A protein surface crowded with charged side chains poses a chemical problem: every polar group that a binder covers gives up water and needs a partner in return. The site considered here, on threonylcarbamoyl-AMP synthase from a Gammaproteobacteria bacterium, mixes acidic, basic and nonpolar residues across helices and loops. The binder is an antibody Fv with heavy (HC) and light (LC) chains, numbered sequentially along each sequence shown. Every structure and outcome below is computed, and none is measured.

Target sequence: MDRLKEALSELKLGGVIAFPSEGVWGLGCDPNNESAVTKLLRLKQRPMDKGLILVGGTIRHMEPYIEVERYKAKLLTKWPGPHTWVVPTFSTPKWITGRNSSVAVRVSSHPVISLLCGKFGGAIVSSSANLQGETPAKSRKEVEEIFEGIKVVEGKLGILQGPTPIQEIETNNWIRKPSVL

Starting design: VH: QVQLVESGGGVVRPGRSLRLSCAASGFTFRYKDMNWVRQAPGKGLEWVAYIRYGGREKYYRDSVKGRFTISRDDSKNTLYLQMNSLRTEDTAVYYCARENLLASDKPVYGYAMDVWGLGTTVTVSS VL: DIVMTQSPLSLSVTPGEPASISCRSSQSLLDRAGDALLDWYLQKPGHSPQLLIYLASYRASGVPDRFSGSGSGTEYTLKISRVEAEDVGVYYCMQSLQNPYTFGQGTKLEIK

Predicted structure:
């Protein structure tokens, strides 16, 4: 009945939830629970060697995963907001980074993500709500048709037309450019 | 109501072809992976082929690889199995099966063949 | 290919008595999450197969609670706490950890 409370319980038990984000619906789990991340990847039929995104509601949620103070001025040029930084890391679990020596991170201003991460007390894994090779879900009904029985946090997508831009913090290289208007 | 109905079975001589169809209803077919499973007379179950939703990823058992082609038409809610160069050992009842995500009240998620068709009989003999 | 071996291959049970079927795999069926990718199916006489148990121990929708699954790694068991006449048929275990999916040989359950 309280979908947020059900989702928080699922996260703490090592399950997977669905939630709205800036432009698409996402799947999320506890980033510190390897079993939970494995379940998320199995649900998506996605190889472990692909990196995952971590989302948080405040920059403090990133402290376990990146050297926040080293990059803070640059991170805050975009955060909180719909921008994913790829940041070098020595403290992010391998099941999050895959083959990479860096991690994709975002501090979101989306009200559902901010509330969810605040109540959870940390960053959450974020991956688009789709099986590998398909387009991300754009509605709650679509999420429930693809992932029957998954716990869903209620809310609306943000105003972005698709996934967030992704940029490497040390080089400024774009992995995914902002949409050109 | 969720339902799968196979058709296209028959009696053919070795070396000939058949095309099996599986009509789906009562669920969103385009989001489900699909399988063909066969059962020779008096024998156990044998997996034959798998197709991912979207239709790009396909797998076959070795004994049918190169002879059988699995495909789907999501606009018609239909799964197909094109069977070429049929052999006597391909004689079986052929089932289509939906592979679906099953979840419980615990954080457990499994894909399993939860709905099966009625089967269609293929007999390959001289 | 993962070889699935069932025992016994045939079983006669008095109604109301328990039954137990074993399934052994040639390698572990555990994924990295620790879930066992082992399903159980029942094929009643003259019918297509039906799913009973998924992930070794979870009952599919509509399956009576007298059916239970257990096991991990390479050894799995299906139990029927009290056999009823409608339970007659052939029981198959199947692994879905890797392609090709493979079934056990089947266990035929009959009523005495």
């Amino acid at each position: 009945m309280d979908r947020l409370k059900e989702a928080l319980s699922e996260l703490k038990l090592g399950g997977v939830i669905a939630f709205p984000s800036e432009g698409v619906w996402g799947l999320g789990c506890d980033p510190n629970n390897e079993s939970a991340v494995t379940k998320l990847l199995r649900l998506k039929q996605r190889p472990m060697d692909k990196g995952l995104i971590l989302v948080g509601g405040t920059i403090r949620h990133m402290e376990p995963y990146i050297e926040v103070e080293r990059y803070k001025a640059k991170l805050l040029t975009k955060w909180p907001g719909p921008h994913t930084w790829v940041v070098p890391t020595f403290s992010t679990p391998k099941w999050i980074t895959g083959r990479n020596s860096s991690v994709a991170v975002r501090v979101s201003s989306h009200p559902v993500i901010s509330l969810l991460c605040g109540k959870f007390g940390g960053a959450i894994v974020s991956s688009s709500a789709n099986l590998q090779g398909e387009t991300p879900a754009k509605s709650r009904k679509e999420v429930e048709e693809i992932f029957e029985g998954i716990k869903v946090v209620e809310g609306k997508l943000g105003i972005l037309q698709g996934p967030t831009p992704i940029q490497e913090i040390e080089t400024n290289n774009w992995i995914r450019k902002p949409s050109v208007l | 109501q969720v339902q799968l109905v196979e058709s296209g079975g028959g009696v053919v001589r070795p070396g000939r072809s058949l095309r099996l169809s599986c009509a789906a209803s009562g669920f969103t077919f385009r989001y489900k992976d699909m399988n063909w499973v066969r059962q020779a007379p008096g024998k156990g179950l044998e997996w034959v082929a798998y197709i991912r939703y979207g239709g790009r990823e396909k797998y076959y058992r070795d004994s049918v690889k190169g002879r059988f082609t699995i495909s789907r038409d999501d606009s018609k809610n239909t799964l197909y199995l094109q069977m070429n160069s049929l052999r006597t050992e391909d004689t079986a009842v052929y089932y289509c099966a939906r592979e679906n995500l099953l979840a419980s009240d615990k954080p457990v998620y499994g894909y399993a063949m939860d709905v099966w068709g009625l089967g269609t009989t293929v007999t390959v003999s001289s | 290919d993962i070889v699935m071996t069932q025992s016994p291959l045939s079983l006669s049970v008095t109604p109301g008595e328990p039954a137990s079927i074993s399934c052994r795999s040639s390698q572990s069926l555990l994924d990295r999450a620790g879930d066992a990718l082992l399903d159980w199916y029942l094929q009643k006489p003259g019918h297509s197969p039906q799913l009973l148990i998924y992930l070794a121990s979870y009952r599919a929708s509509g399956v009576p609670d007298r059916f239970s699954g257990s096991g991990s790694g390479t050894e799995y068991t299906l139990k029927i706490s009290r056999v009823e006449a409608e339970d007659v048929g052939v029981y198959y275990c199947m692994q879905s950890l890797q392609n090709p999916y493979t079934f056990g040989q089947g266990t035929k359950l009959e009523i005495k």

In the starting model, the third HC loop lays Leu101, Pro107 and Tyr109 against a patch that includes target Leu13, Val16, Leu43 and Phe147. The other HC loops reach target Gln45, Glu134 and Glu148, while the first LC loop meets the target helix bearing Arg42. Each mutant is compared with the reference, the best design so far.

For LC p.Asp35Trp, the predicted binding verdict is unfavorable. Asp35 forms a salt bridge with target Arg42, which a bulky, neutral indole cannot reproduce. Lost charge pairing is a plausible cause, although the mutant cannot be placed reliably on the target.

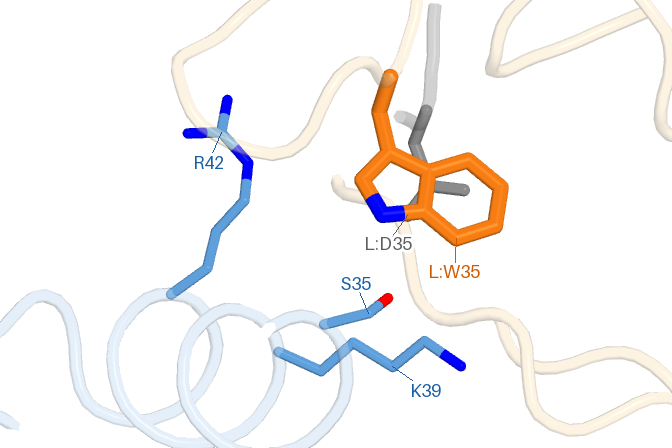
LC p.Asp35Trp near target Ser35, Lys39 and Arg42, with the old side chain gray, the new one orange and target residues blue. These views use one predicted model apiece and draw its polar contacts as dashes; some don't hold up in repeat predictions, and the text doesn't count them.

If HC p.Tyr109Lys is applied, binding is expected to go down. Tyr109 hydrogen-bonds to target Glu10 and the Val16 backbone, rests against Gly15, Val16, Lys39 and Leu43, and bonds to Arg42 through its own backbone. The lysine mutant has no dependable geometry, but a flexible cation seems a poor substitute for a ring in this partly nonpolar space.

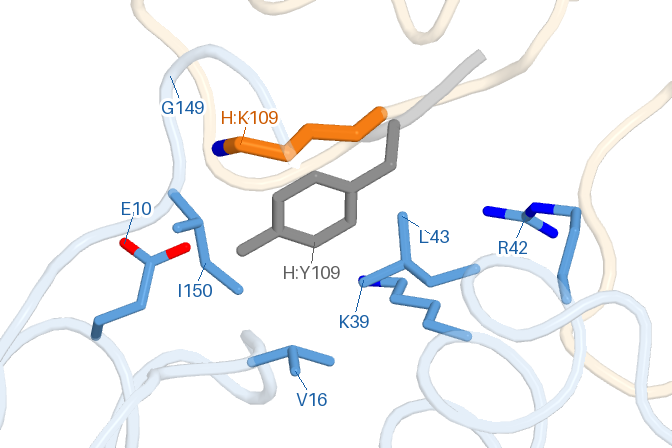
HC p.Tyr109Lys among target Glu10, Val16, Lys39, Arg42 and Leu43.

Consider HC p.Pro107Asn, where the predicted call is reduced binding. Pro107 lies against target Leu13 and makes a backbone hydrogen bond to Lys39. Asparagine is more polar and less constrained, so both packing and loop shape may suffer; its own contacts remain uncertain.

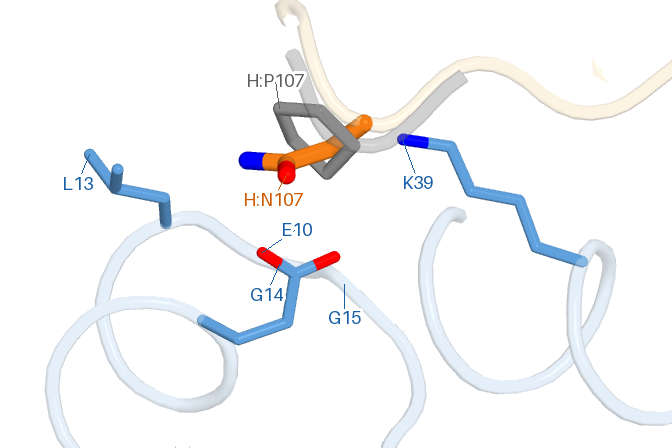
HC p.Pro107Asn beside target Leu13, Gly15 and Lys39.

HC p.Asn100Asp: a worse binder, by prediction. Asn100 only grazes target Glu148. A carboxylate here could repel that glutamate, though no trustworthy model of the mutant complex confirms this.

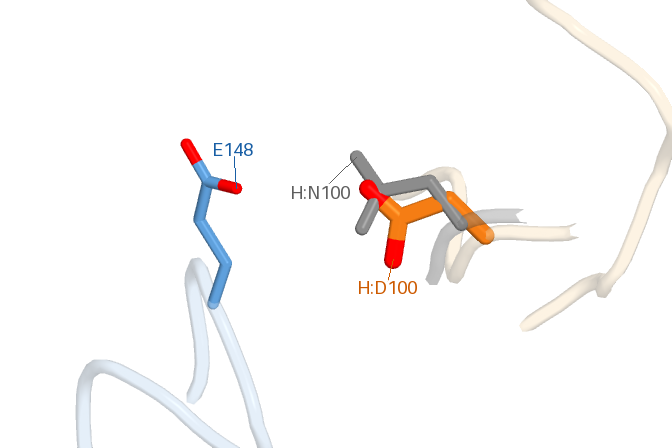
HC p.Asn100Asp near target Glu148.

Looking at HC p.Arg52Tyr, we find a neutral computed verdict. Arg52 touches and hydrogen-bonds to target Gln45, whereas tyrosine leans on Arg46. One contact apparently compensates for the other, and the reference keeps arginine.

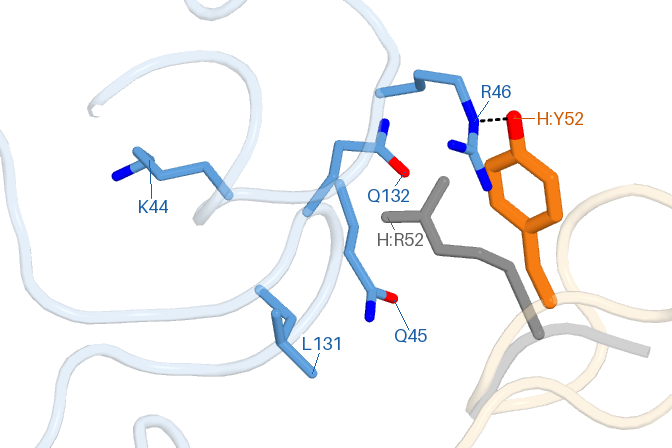
HC p.Arg52Tyr with target Lys44, Gln45 and Arg46.

If LC p.Leu37Phe is introduced, predicted binding goes up. Leu37 has no persistent target contact, but phenylalanine reaches target Arg42. An aromatic face suits arginine's flat, positively charged group and may supplement the salt bridges from LC Asp31 and Asp35. This mutant becomes the reference.

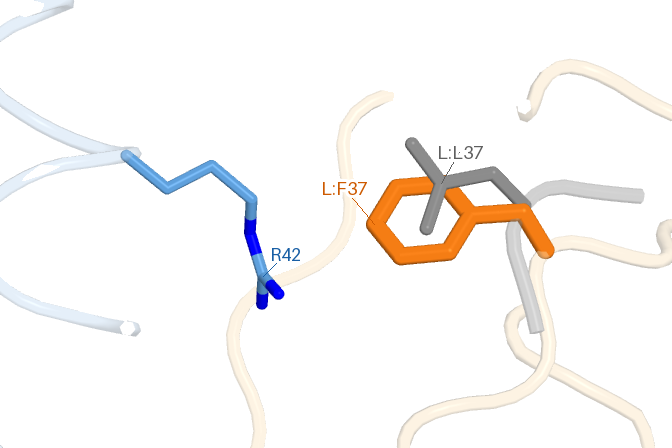
LC p.Leu37Phe beside target Arg42.

Take LC p.Asn99Leu, where the predicted call is enhanced binding. Neither residue at this position in the third LC loop holds a steady contact with the target, so the contacts do not explain the gain. Leu99 is carried forward alongside Phe37.

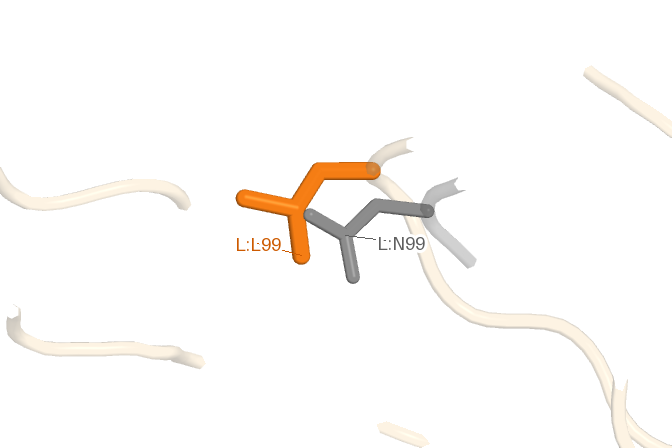
LC p.Asn99Leu, with no target residue close enough to draw.

HC p.Tyr109His: a far worse binder, as modelled. Histidine is aromatic but shorter and more polar than tyrosine, and probably cannot combine the hydrogen bonds to target Glu10 and Val16 with packing against Leu43. Its placement is unresolved, yet the result suggests that a ring alone is insufficient.

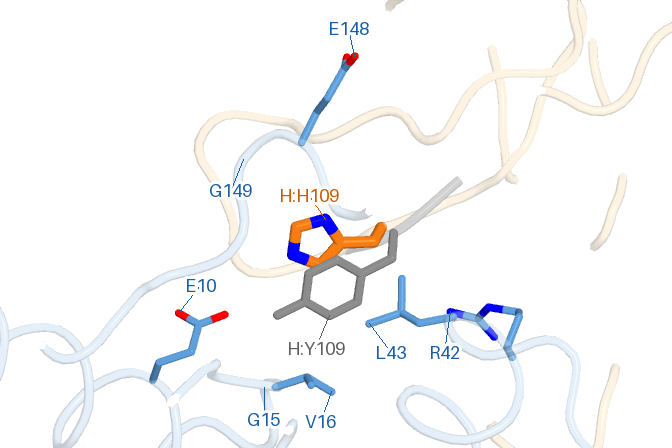
HC p.Tyr109His among target Glu10, Gly15, Val16, Arg42 and Leu43.

For LC p.Phe37Tyr, the predicted verdict is neutral. Both rings lie against target Arg42. A backbone hydrogen bond from LC Leu97 to that arginine appears, while the one from HC Tyr109 disappears. The hydroxyl seems to bring no net benefit, and Phe37 stays.

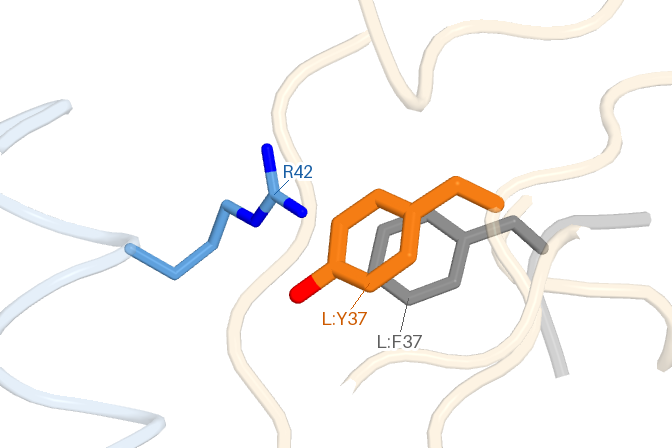
LC p.Phe37Tyr beside target Arg42.

If HC p.Pro107Gly is applied, binding is expected to fall sharply. In the reference, proline touches target Leu13 and Gly15 and keeps its backbone bond to Lys39; with glycine, no convincing bound arrangement emerges. As with asparagine, the likely cost is losing a nonpolar ring that also restrains the loop.

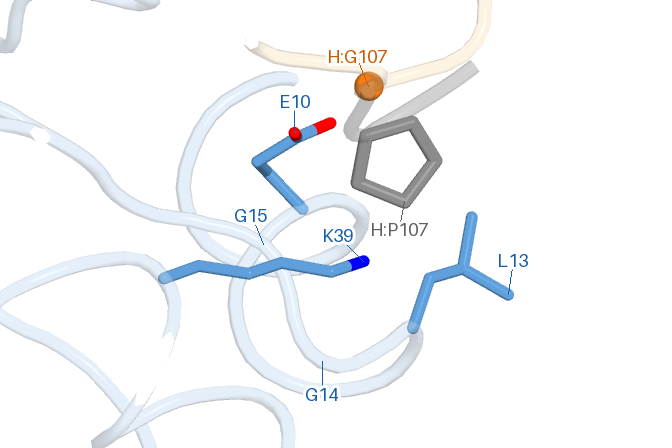
HC p.Pro107Gly beside target Leu13, Gly15 and Lys39.

Consider HC p.Val108Asp, where the computed call is reduced binding. Val108 has no lasting target contact, and aspartate gains a salt bridge to target Lys39, so contacts alone would suggest the opposite. Dehydrating the carboxylate or disturbing the loop between Pro107 and Tyr109 may cost more than the ion pair returns.

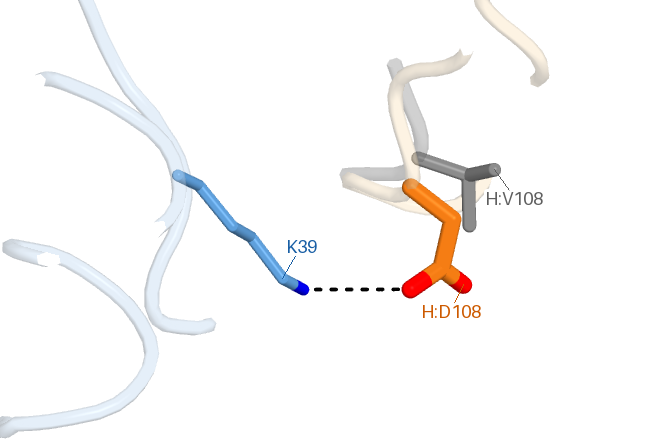
HC p.Val108Asp near target Lys39.

HC p.Tyr53Asp: a far worse binder, by prediction. In the reference, this tyrosine of the second HC loop spreads across target Gln45, Leu131, Gln132 and Glu134, and hydrogen-bonds to the Gln132 backbone. Aspartate offers much less surface and might repel Glu134, although the mutant's bound position is uncertain.

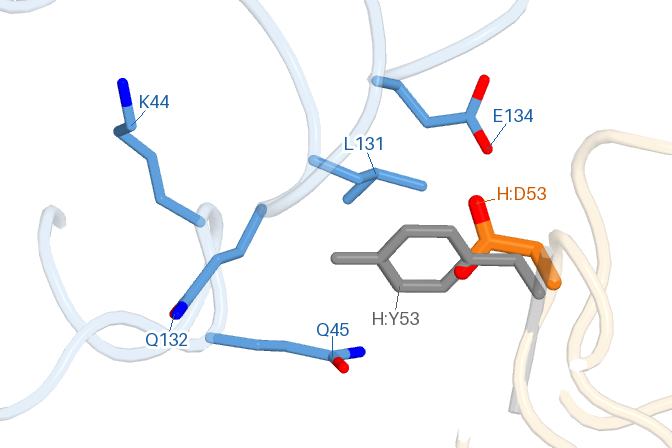
HC p.Tyr53Asp, laid onto the reference pose, with target Gln45, Leu131, Gln132 and Glu134.

Looking at LC p.Ala33Ile, we find a neutral predicted verdict. Alanine and isoleucine both rest on target Ser35, Thr38 and Lys39. This helix face apparently accommodates extra bulk without rewarding it, and Ala33 is retained.

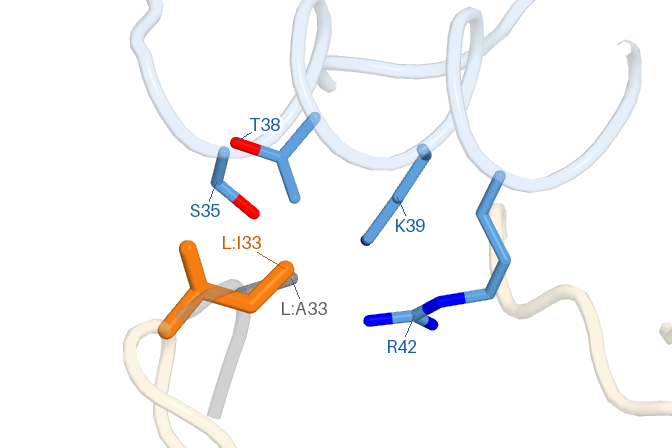
LC p.Ala33Ile with target Ser35, Thr38, Lys39 and Arg42.

If HC p.Asp33Asn is introduced, predicted binding rises greatly. Asp33, in the first HC loop, hydrogen-bonds to target Gln45 in the starting model but only brushes it in the current reference. Asparagine makes that bond. Elsewhere, HC Tyr111 gains packing with target Gln45, LC Asp35 gains packing with Arg42, and LC Ala33 regains a backbone hydrogen bond to Ser35. A neutral amide can both donate and accept hydrogen bonds and is cheaper to bury than a carboxylate, which may let the interface settle more closely. Asn33 joins the reference.

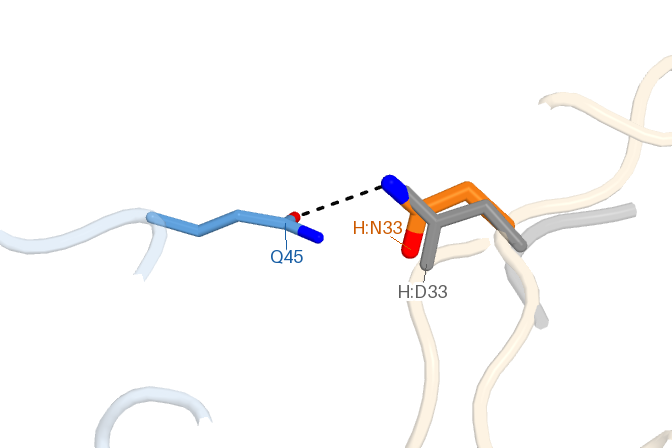
HC p.Asp33Asn beside target Gln45.

Take HC p.Tyr109Leu, where the predicted call is reduced binding. Leucine preserves packing with target Val16 and Leu43 and the backbone bond to Arg42. It loses the hydrogen bonds to Glu10 and Val16 and the contacts with Gly15 and Lys39. Farther away, HC Tyr53 loses packing with target Gln132, LC Arg32 with Thr38, and LC Ala33 loses its bond to Ser35. Nonpolar bulk seems to do only part of the job, so tyrosine stays.

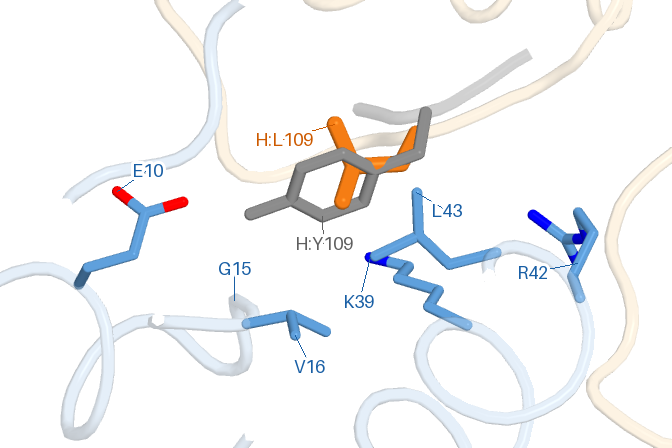
HC p.Tyr109Leu among target Glu10, Gly15, Val16, Lys39, Arg42 and Leu43.

The best design overall combines LC p.Leu37Phe, LC p.Asn99Leu and HC p.Asp33Asn. It is predicted to bind far better than the starting design, and its interface is modelled with confidence.

Final design: VH: QVQLVESGGGVVRPGRSLRLSCAASGFTFRYKNMNWVRQAPGKGLEWVAYIRYGGREKYYRDSVKGRFTISRDDSKNTLYLQMNSLRTEDTAVYYCARENLLASDKPVYGYAMDVWGLGTTVTVSS VL: DIVMTQSPLSLSVTPGEPASISCRSSQSLLDRAGDAFLDWYLQKPGHSPQLLIYLASYRASGVPDRFSGSGSGTEYTLKISRVEAEDVGVYYCMQSLQLPYTFGQGTKLEIK

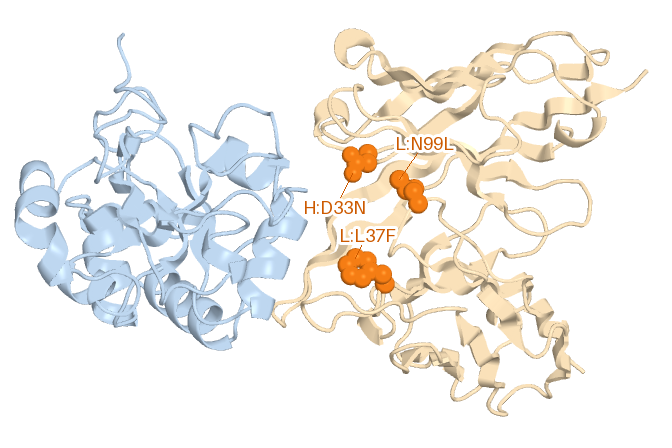
The whole final complex, with the target pale blue, the binder pale orange and side chains that differ from the start as orange spheres.

For this target, the predictions favor a third HC loop with a rigid proline at 107 against target Leu13 and a tyrosine at 109, which joins packing on Val16 and Leu43 with a hydrogen bond to Glu10. Around target Gln45, they favor a neutral amide at HC 33 and a broad aromatic side chain at HC 53. Target Arg42 is best met by an acid at LC 35 together with an aromatic ring at LC 37, either phenylalanine or tyrosine. Leucine is preferred to asparagine at LC 99 for reasons the contacts do not reveal, while HC 52 tolerates tyrosine and LC 33 isoleucine.

The predictions argue against replacing HC Pro107 or Tyr109, exchanging LC Asp35 for a bulky neutral ring, or placing aspartate at HC 33, 53, 100 or 108, even where it offers a new salt bridge.